The target is the PTS sugar transporter subunit IIA from Atopobiaceae.

Target sequence: MGTPYILLMTHGHAGEALISSSEMIVGHEEKLSALSLDPGASVESLAKKASHLLEIVGGPALVLVDVFGGTPANVAMMLSKSHEVRCVSGLNLGMLLEVLMMRGSSDDLSLRDLQRIAQSAGSAACRSFTYDDYEGR

Starting minibinder sequence: SRDREIFESFIRRLRRMKGRGSHVLVDLIQLILELMARYLRPRNYRSYVRELRRFVREQLFPQFSAAERRRAERLFARALA

The predicted pose of the binder on its target:
């Protein structure tokens, strides 16, 4: 009950693809799903689906979105006003993997802790490298 | 302890994934080492890396190719450098 749910909300099906990719590395995870903003779908339709899901969840949720300031991000922000929700944008596979691993590692991580982990992990996952790079490989 | 709790959760995940392809297991080992460096206390880090290495050698190397074993050993060597 206290384990935060993780909801991905993206333009198109990037969230489902990221869940599929994460399962390759860390296996199946409970309390994890994705909602897609499809072409032609309304903001209201996405908000309705997300709100319904969060009502079923009935507890803390971390919402991970793609573009900061985009439609999924705005829906997530609105949900955080009426649900126990915290949000992070810039979703990538590194962010998702670290969140899943750390959520599973301790019963004591709060939603705020997990939000902080997600933001840090997402930023850290974006690294440049080439054949000639010296360190960090 | 908190560090022990974190480490044991990572070991449990490796055990759960044991039947999967060996290349993905090495990717998971790499992820675990990165997380250990980030979340374990520095004083405990090397001891847990050695414990992980022992687990991987004993429980996972039988299913690894020679190339995969070499990749894993390089990850451990870098972590302990």

All structures and outcomes described here are computational predictions, assessed where the two proteins meet, and none has been measured.

Trial 1 makes the replacements I32Q and Y39W in the binder's second helix, and the pair is predicted to impair binding severely. In the starting design, Tyr39 hydrogen bonds to target Glu98 and rests against target Met102 and Ile117, while Ile32 only grazes target Met101. The variant cannot be placed reliably, so its contacts are unknown. Tryptophan may be too bulky here, or a polar glutamine may disturb the binder's own packing.

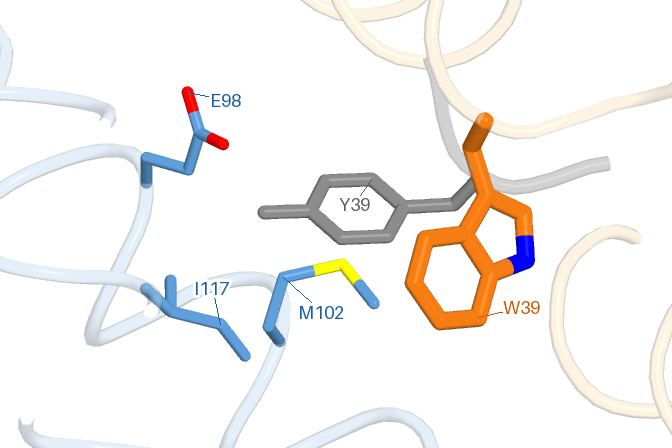
Y39W overlaid on the earlier pose, with the old side chain in gray, the new one in orange and target Glu98, Met102 and Ile117 in blue. Here and below, any dashes link polar atoms that lie close in one sampled model; the description keeps to bonds found in a majority of the models.

Trial 2 applies E5R and Y39H to the starting design and is predicted to improve binding. The binder's smaller His39 keeps the hydrogen bond to target Glu98 and the packing against Met102 and Ile117. Where binder Glu5 hardly reached the target, Arg5 forms a salt bridge with target Asp108. Binder Ile6 and Leu31 also gain contact with target Met102 and Leu97, respectively, and binder Arg20 hydrogen bonds to the backbone of target Glu23. Either replacement could be responsible, and both are carried forward.

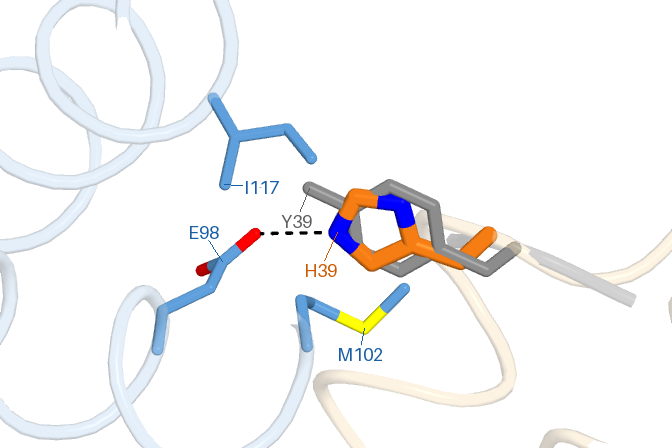
Y39H beside target Glu98, Met102 and Ile117.

Trial 3, with I6H and S9D in the first helix, is expected to reduce affinity sharply relative to the best design so far. Both new side chains hydrogen bond to target Ser105, which their predecessors simply packed against. Meanwhile, the binder's second helix loses packing against target Ile25, Leu97 and Glu98. The new bonds probably cannot repay those losses and the cost of stripping water from polar groups.

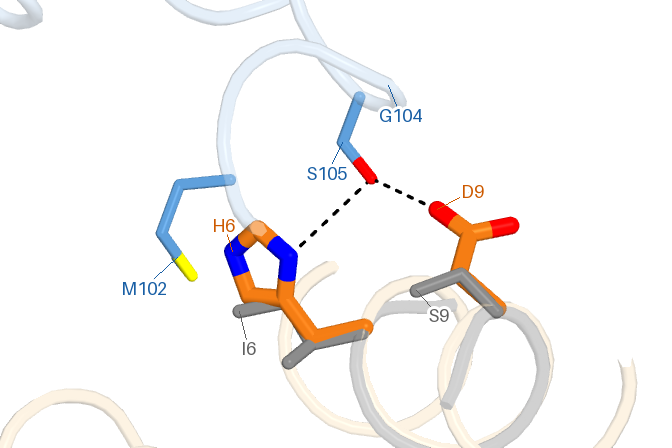
I6H and S9D with target Met102, Gly104 and Ser105.

In trial 4, L31M and R38K are predicted to weaken binding. Like the arginine before it, binder Lys38 makes a salt bridge to target Glu98 and a hydrogen bond to Ser120. Binder Met31 keeps target Leu97 and adds Met101. The local contacts therefore do little to explain the result, although binder Leu28 does lose its packing against target Ile25.

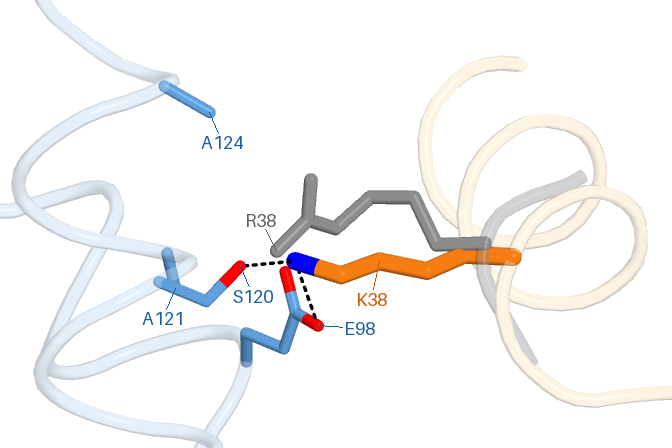
R38K with target Glu98, Ser120, Ala121 and Ala124.

Trial 5 combines R20I and R38Q, and the modelled interface deteriorates greatly. Binder Ile20 has no side-chain donor for the backbone of target Glu23. The shorter, neutral Gln38 only brushes target Glu98, giving up the salt bridge and the bond to target Ser120. Removing a positive charge beside that glutamate is a plausible cause, though the two replacements cannot be separated.

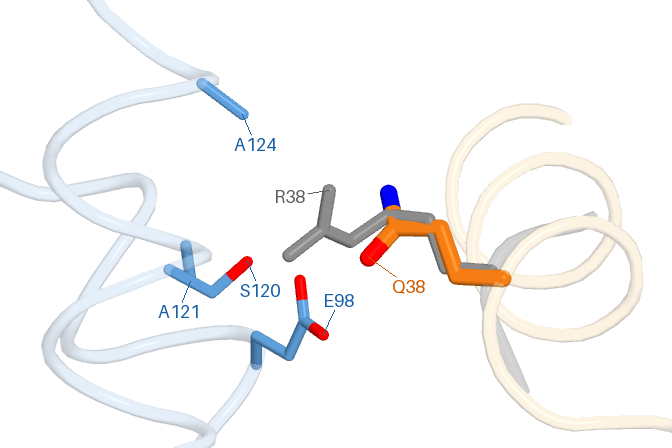
R38Q near target Glu98, Ser120, Ala121 and Ala124.

Trial 6 introduces M17R and L35V, leaving predicted binding about the same. Binder Arg17 lies along target Val26 and Gly27, as methionine did, and adds hydrogen bonds to the target backbone at Glu23, Met24 and Ile25. Binder Val35 stays on target Glu98 but trades Met101 for Met102. Any gain may be offset as binder Arg20 loses its backbone bond and Phe10 loses target Met102. Neither replacement is kept.

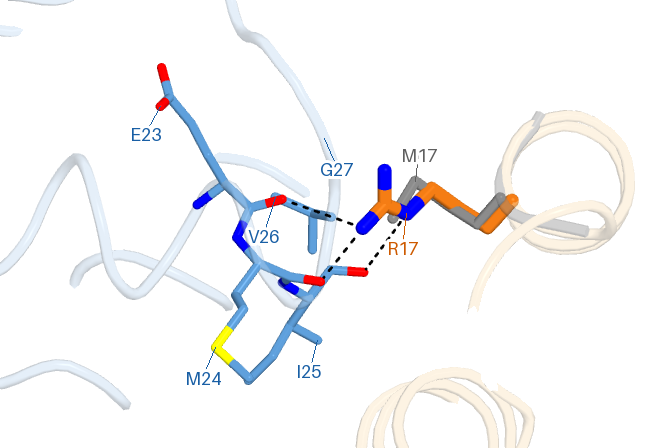
M17R alongside target Glu23, Met24, Ile25, Val26 and Gly27.

With I6F and I32L, trial 7 is much less likely to bind, by the model. Binder Phe6 retains target Met102 and Ser105 and also reaches Ser106, while position 32 remains marginal to the interface. Despite some new contacts elsewhere, binder Phe10 comes off target Met102 and binder Leu28 comes off target Met101. The larger ring or the reshaped residue 32 may shift how the helices sit on these methionines.

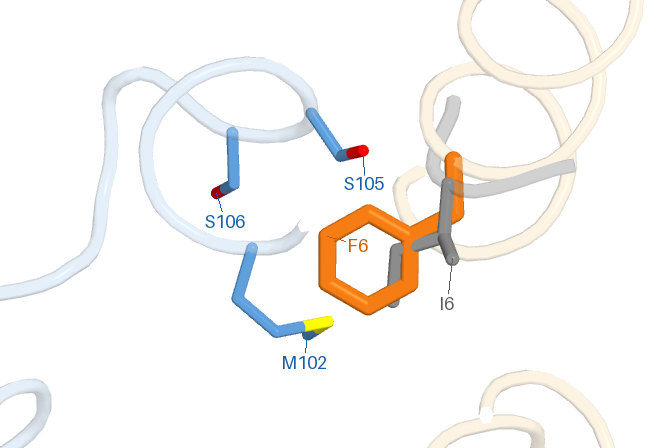
I6F with target Met102, Ser105 and Ser106.

Trial 8 tests R20P and I32P, which are predicted to weaken binding drastically. No reliable bound arrangement emerges. Proline cannot reproduce the hydrogen bond from binder Arg20 to target Glu23, and it lacks the backbone NH that helices rely on. Since both positions are helical, damage to the binder's fold is a likely explanation.

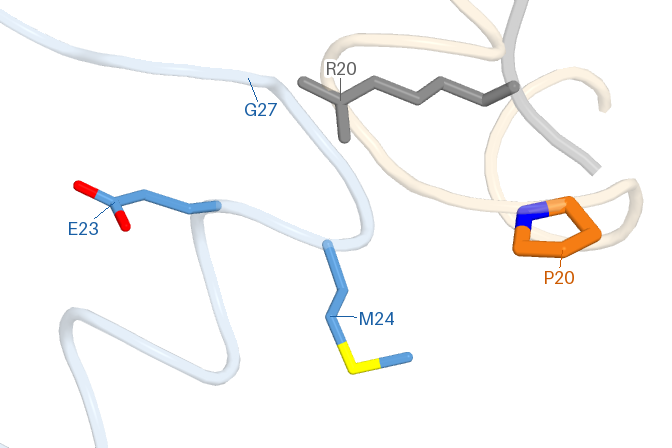
R20P overlaid on the earlier pose, with target Glu23, Met24 and Gly27.

Trial 9 pairs R13K with M17R, and expected affinity is essentially unchanged. Binder Lys13 preserves the salt bridge to target Glu29 and the contact with Met101, but loses arginine's packing and backbone bond at target Val26. Binder Arg17 bonds to the backbone of target Met24 and Ile25, while binder Arg20 lets go of target Glu23. Gains and losses along this stretch seem to balance, and the best design so far stays in place.

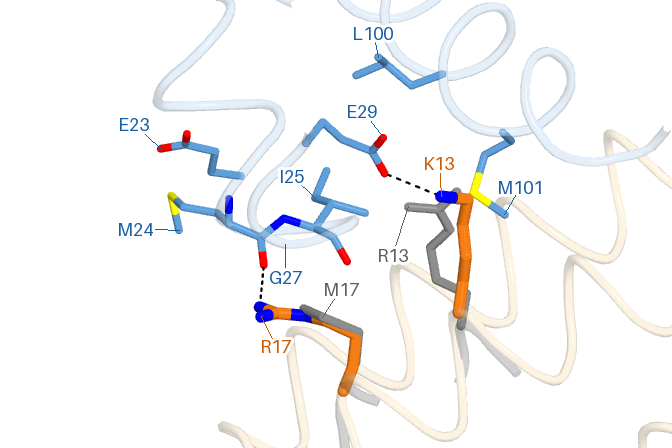
M17R and R13K with target Glu23, Met24, Ile25, Gly27, Glu29, Leu100 and Met101.

In trial 10, F10L and V24T are predicted to impair binding substantially. Binder Phe10 spans target Met101 and Met102, whereas leucine makes only a glancing contact with Met101. Position 24, in a binder loop, has little contact before or after. Aromatic rings pack well against methionine, so the missing ring is a reasonable suspect, although binder Ile6 and Arg20 also lose contacts.

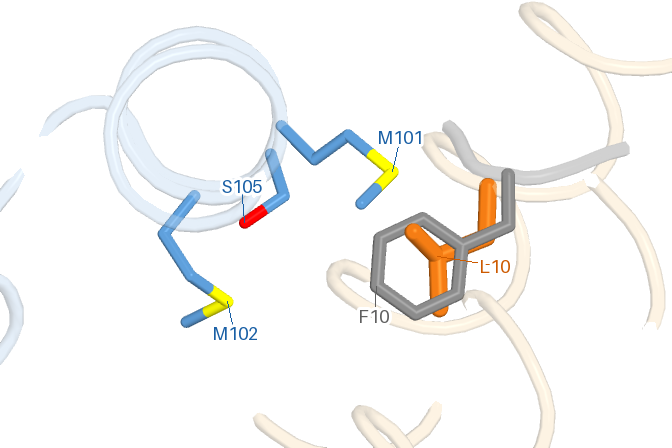
F10L beside target Met101, Met102 and Ser105.

Trial 11 makes R5K and F10V, and the modelled interface deteriorates. Binder Lys5 does not maintain the salt bridge to target Asp108, and Val10 has no lasting contact with the target. Packing along the binder's second helix also shifts. Valine is probably too short to reach the methionines that phenylalanine covers.

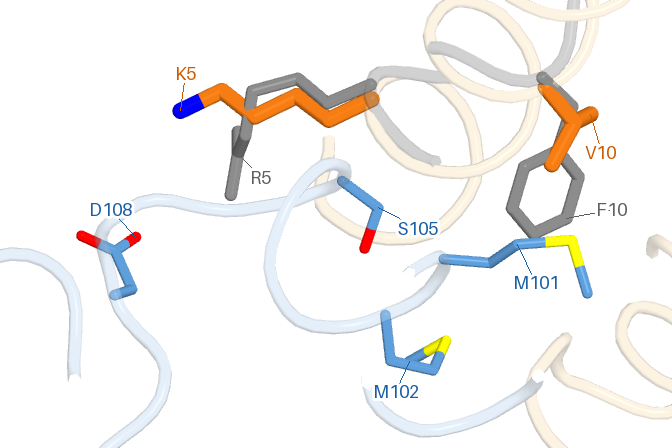
F10V and R5K with target Met101, Met102, Ser105 and Asp108.

Trial 12 brings in V24H and E34Y and is expected to enhance affinity. In the binder's loop, His24 settles against target Met24, which valine only skimmed. Binder Tyr34 gives up glutamate's salt bridge to target Arg127 and lies loosely near that residue and target Glu98, Ala124 and Ala125. The salt bridge from binder Arg5 and the backbone bond from Arg20 also disappear. The added loop packing may help, but the contacts alone do not explain the gain. Both replacements join the best design so far.

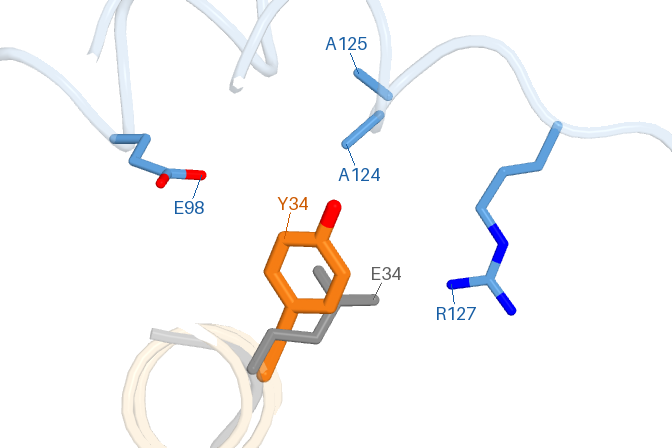
E34Y with target Glu98, Ala124, Ala125 and Arg127.

Trial 13, carrying R38A and R78E, is less likely to bind than that updated design, by the model. Binder Ala38 loses arginine's interactions with target Glu98 and Ser120. In the binder's fourth helix, Glu78 turns a like-charge approach to target Arg137 into a salt bridge, but sacrifices a hydrogen bond and packing with target Tyr134. The better charge pairing apparently does not cover the combined losses.

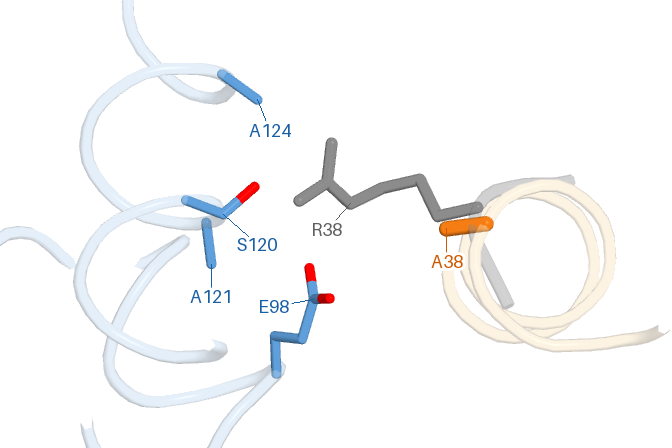
R38A with target Glu98, Ser120, Ala121 and Ala124.

In trial 14, I32T and R38I are expected to reduce affinity greatly. Binder Thr32, like isoleucine, scarcely meets target Met101. Binder Ile38 only grazes target Glu98 and can supply neither a salt bridge to it nor a hydrogen bond to target Ser120. A branched hydrocarbon seems poorly matched to this polar spot, and threonine may carry its own cost within the helix.

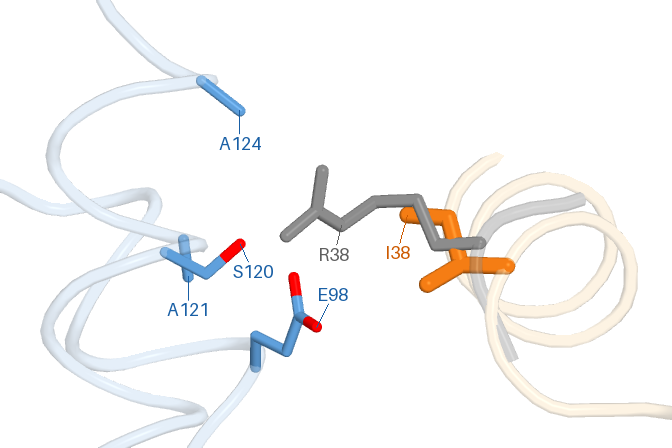
R38I beside target Glu98, Ser120, Ala121 and Ala124.

Trial 15 combines M17R with L28I and is predicted to weaken binding. Binder Arg17 again bonds to the backbone of target Met24 and Ile25, but binder Arg13 shifts from target Val26 to the backbone of Leu100. Binder Ile28 has only faint contact with target Ile25, where leucine was packed. Because M17R appeared earlier in pairs with little net effect, suspicion falls on L28I, although those pairs had a different background.

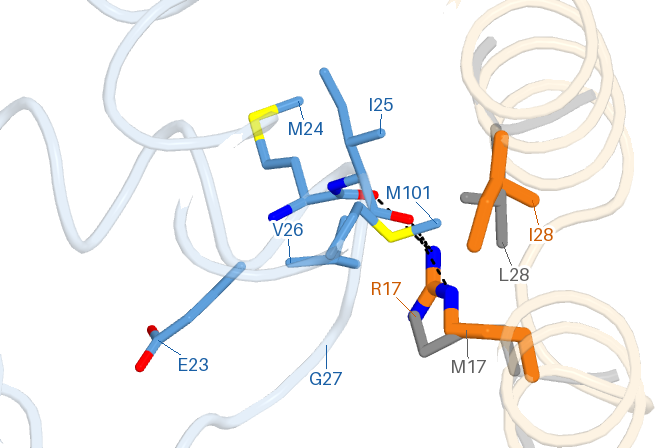
M17R and L28I with target Glu23, Met24, Ile25, Val26, Gly27 and Met101.

With S9T and R78W in trial 16, the modelled interface deteriorates. Binder Thr9 sits more loosely against target Ser105 than serine did, and binder Trp78 loses target Tyr134 without finding another stable partner. Binder Arg13 again leaves target Val26. Both new side chains are bulkier yet engage the target less, so either could contribute.

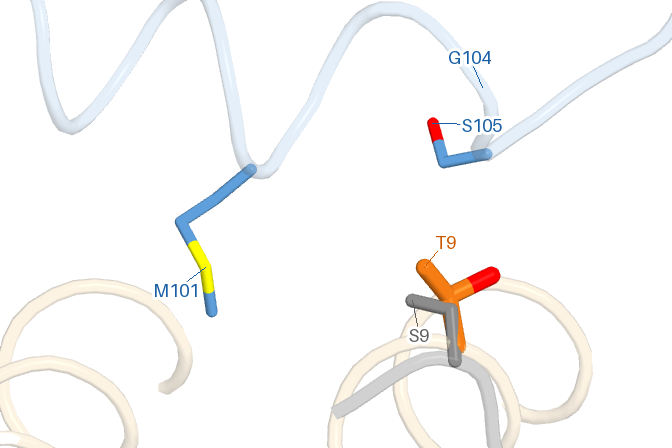
S9T near target Met101, Gly104 and Ser105.

Trial 17 tests I32L and R38M, a pair predicted to impair binding severely. Binder Leu32 remains at the fringe of target Met101. Met38 is long and flexible like arginine, but it is uncharged and holds no consistent target contact, which suggests that length alone is insufficient here. Binder Ile6 and Phe10 also both lose target Met102, so the disturbance extends to the first helix.

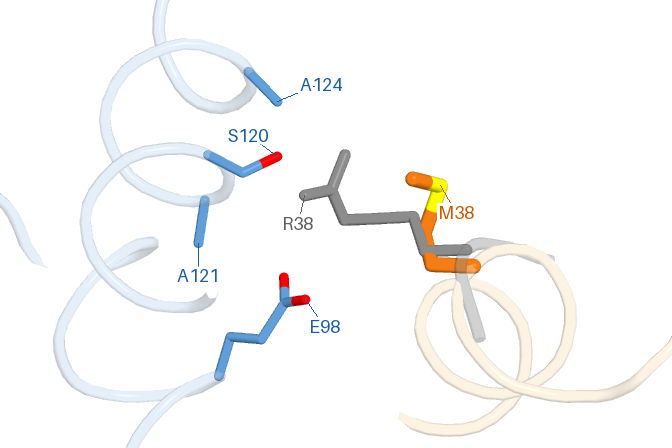
R38M with target Glu98, Ser120, Ala121 and Ala124.

Trial 18 introduces F10I and R13Y and is far less likely to bind, by the model. Binder Ile10 only brushes target Met101 and Met102. Binder Tyr13 retains packing against target Val26 and Met101, but exchanges the salt bridge to Glu29 for a hydrogen bond and moves its backbone bond from Val26 to Leu100. Losing the ring at position 10 and the charge at 13 plausibly outweighs the new bonds that binder Arg16 makes to the target backbone.

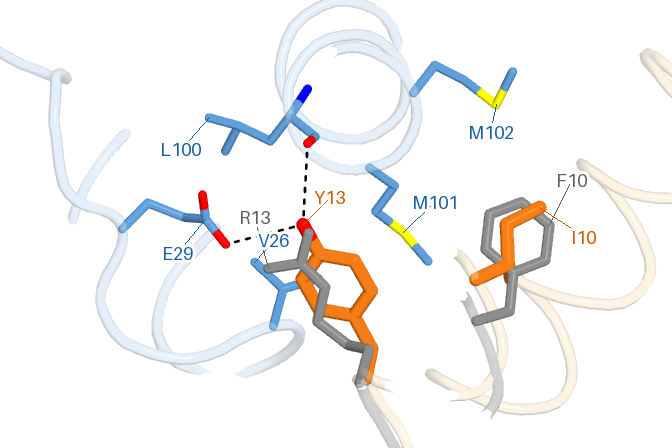
R13Y and F10I with target Val26, Glu29, Leu100, Met101 and Met102.

In trial 19, H24S and L35Y are expected to reduce affinity sharply. Binder Ser24 largely loses histidine's contact with target Met24. Binder Tyr35 meets target Glu98 and Met101 as leucine did, but binder Leu31, a helical turn away, loses target Leu97. A looser loop and crowding by the tyrosine ring are both possible causes.

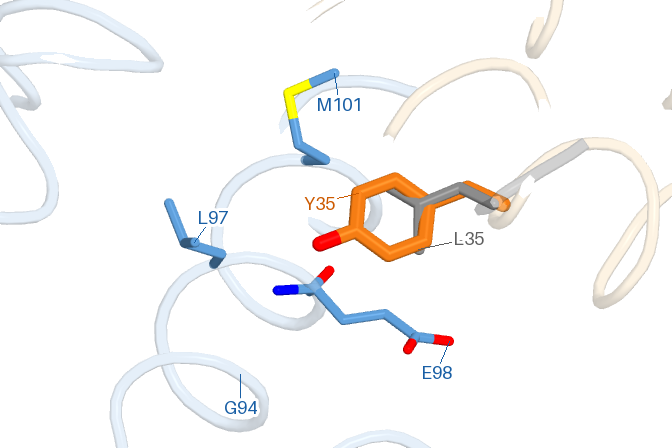
L35Y with target Gly94, Leu97, Glu98 and Met101.

The best design overall comes from trial 12. It carries E5R, V24H, E34Y and Y39H, a combination predicted to strengthen binding greatly over the start, and its interface is modelled with confidence.

Final sequence: SRDRRIFESFIRRLRRMKGRGSHHLVDLIQLILYLMARHLRPRNYRSYVRELRRFVREQLFPQFSAAERRRAERLFARALA

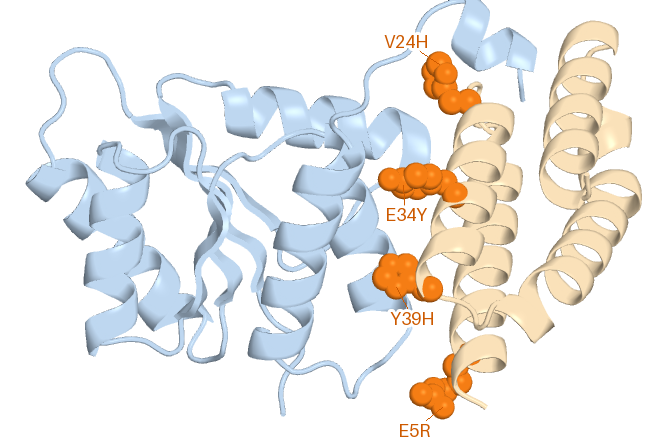
The final complex, with the target in pale blue, the binder in pale orange and side chains that differ from the start as orange spheres.

The predictions favor a binder that covers the target's hydrophobic patch with closely fitting side chains. That means an aromatic Phe10 over target Met101 and Met102, supported by Ile6, and leucines at binder positions 28, 31 and 35 against target Ile25, Leu97 and Met101, respectively. A small Ser9 suits target Ser105, and the binder's His24 extends the packing to target Met24. Every trial changes two residues, so these individual preferences are inferences.

Around that patch, the predictions favor positive charges and hydrogen bond donors facing the target's glutamates. Binder Arg38 engages target Glu98 and Ser120, and the compact His39 also bonds to Glu98. Binder position 13 pairs with target Glu29 as arginine, or comparably as lysine when Arg17 is present. Position 17 appears to accept either long side chain, methionine or arginine, and binder Arg78 holds target Tyr134 despite a nearby like charge.

The modelled results argue against replacing binder Arg38, shrinking Phe10 to an aliphatic residue, putting larger rings at positions 6, 35 or 39, and placing proline in the helices. Binder Ile32 also looks best left alone, since every pair that alters it fares much worse despite its minimal target contact. Extra hydrogen bonds are generally not favored when they come at the expense of hydrophobic packing.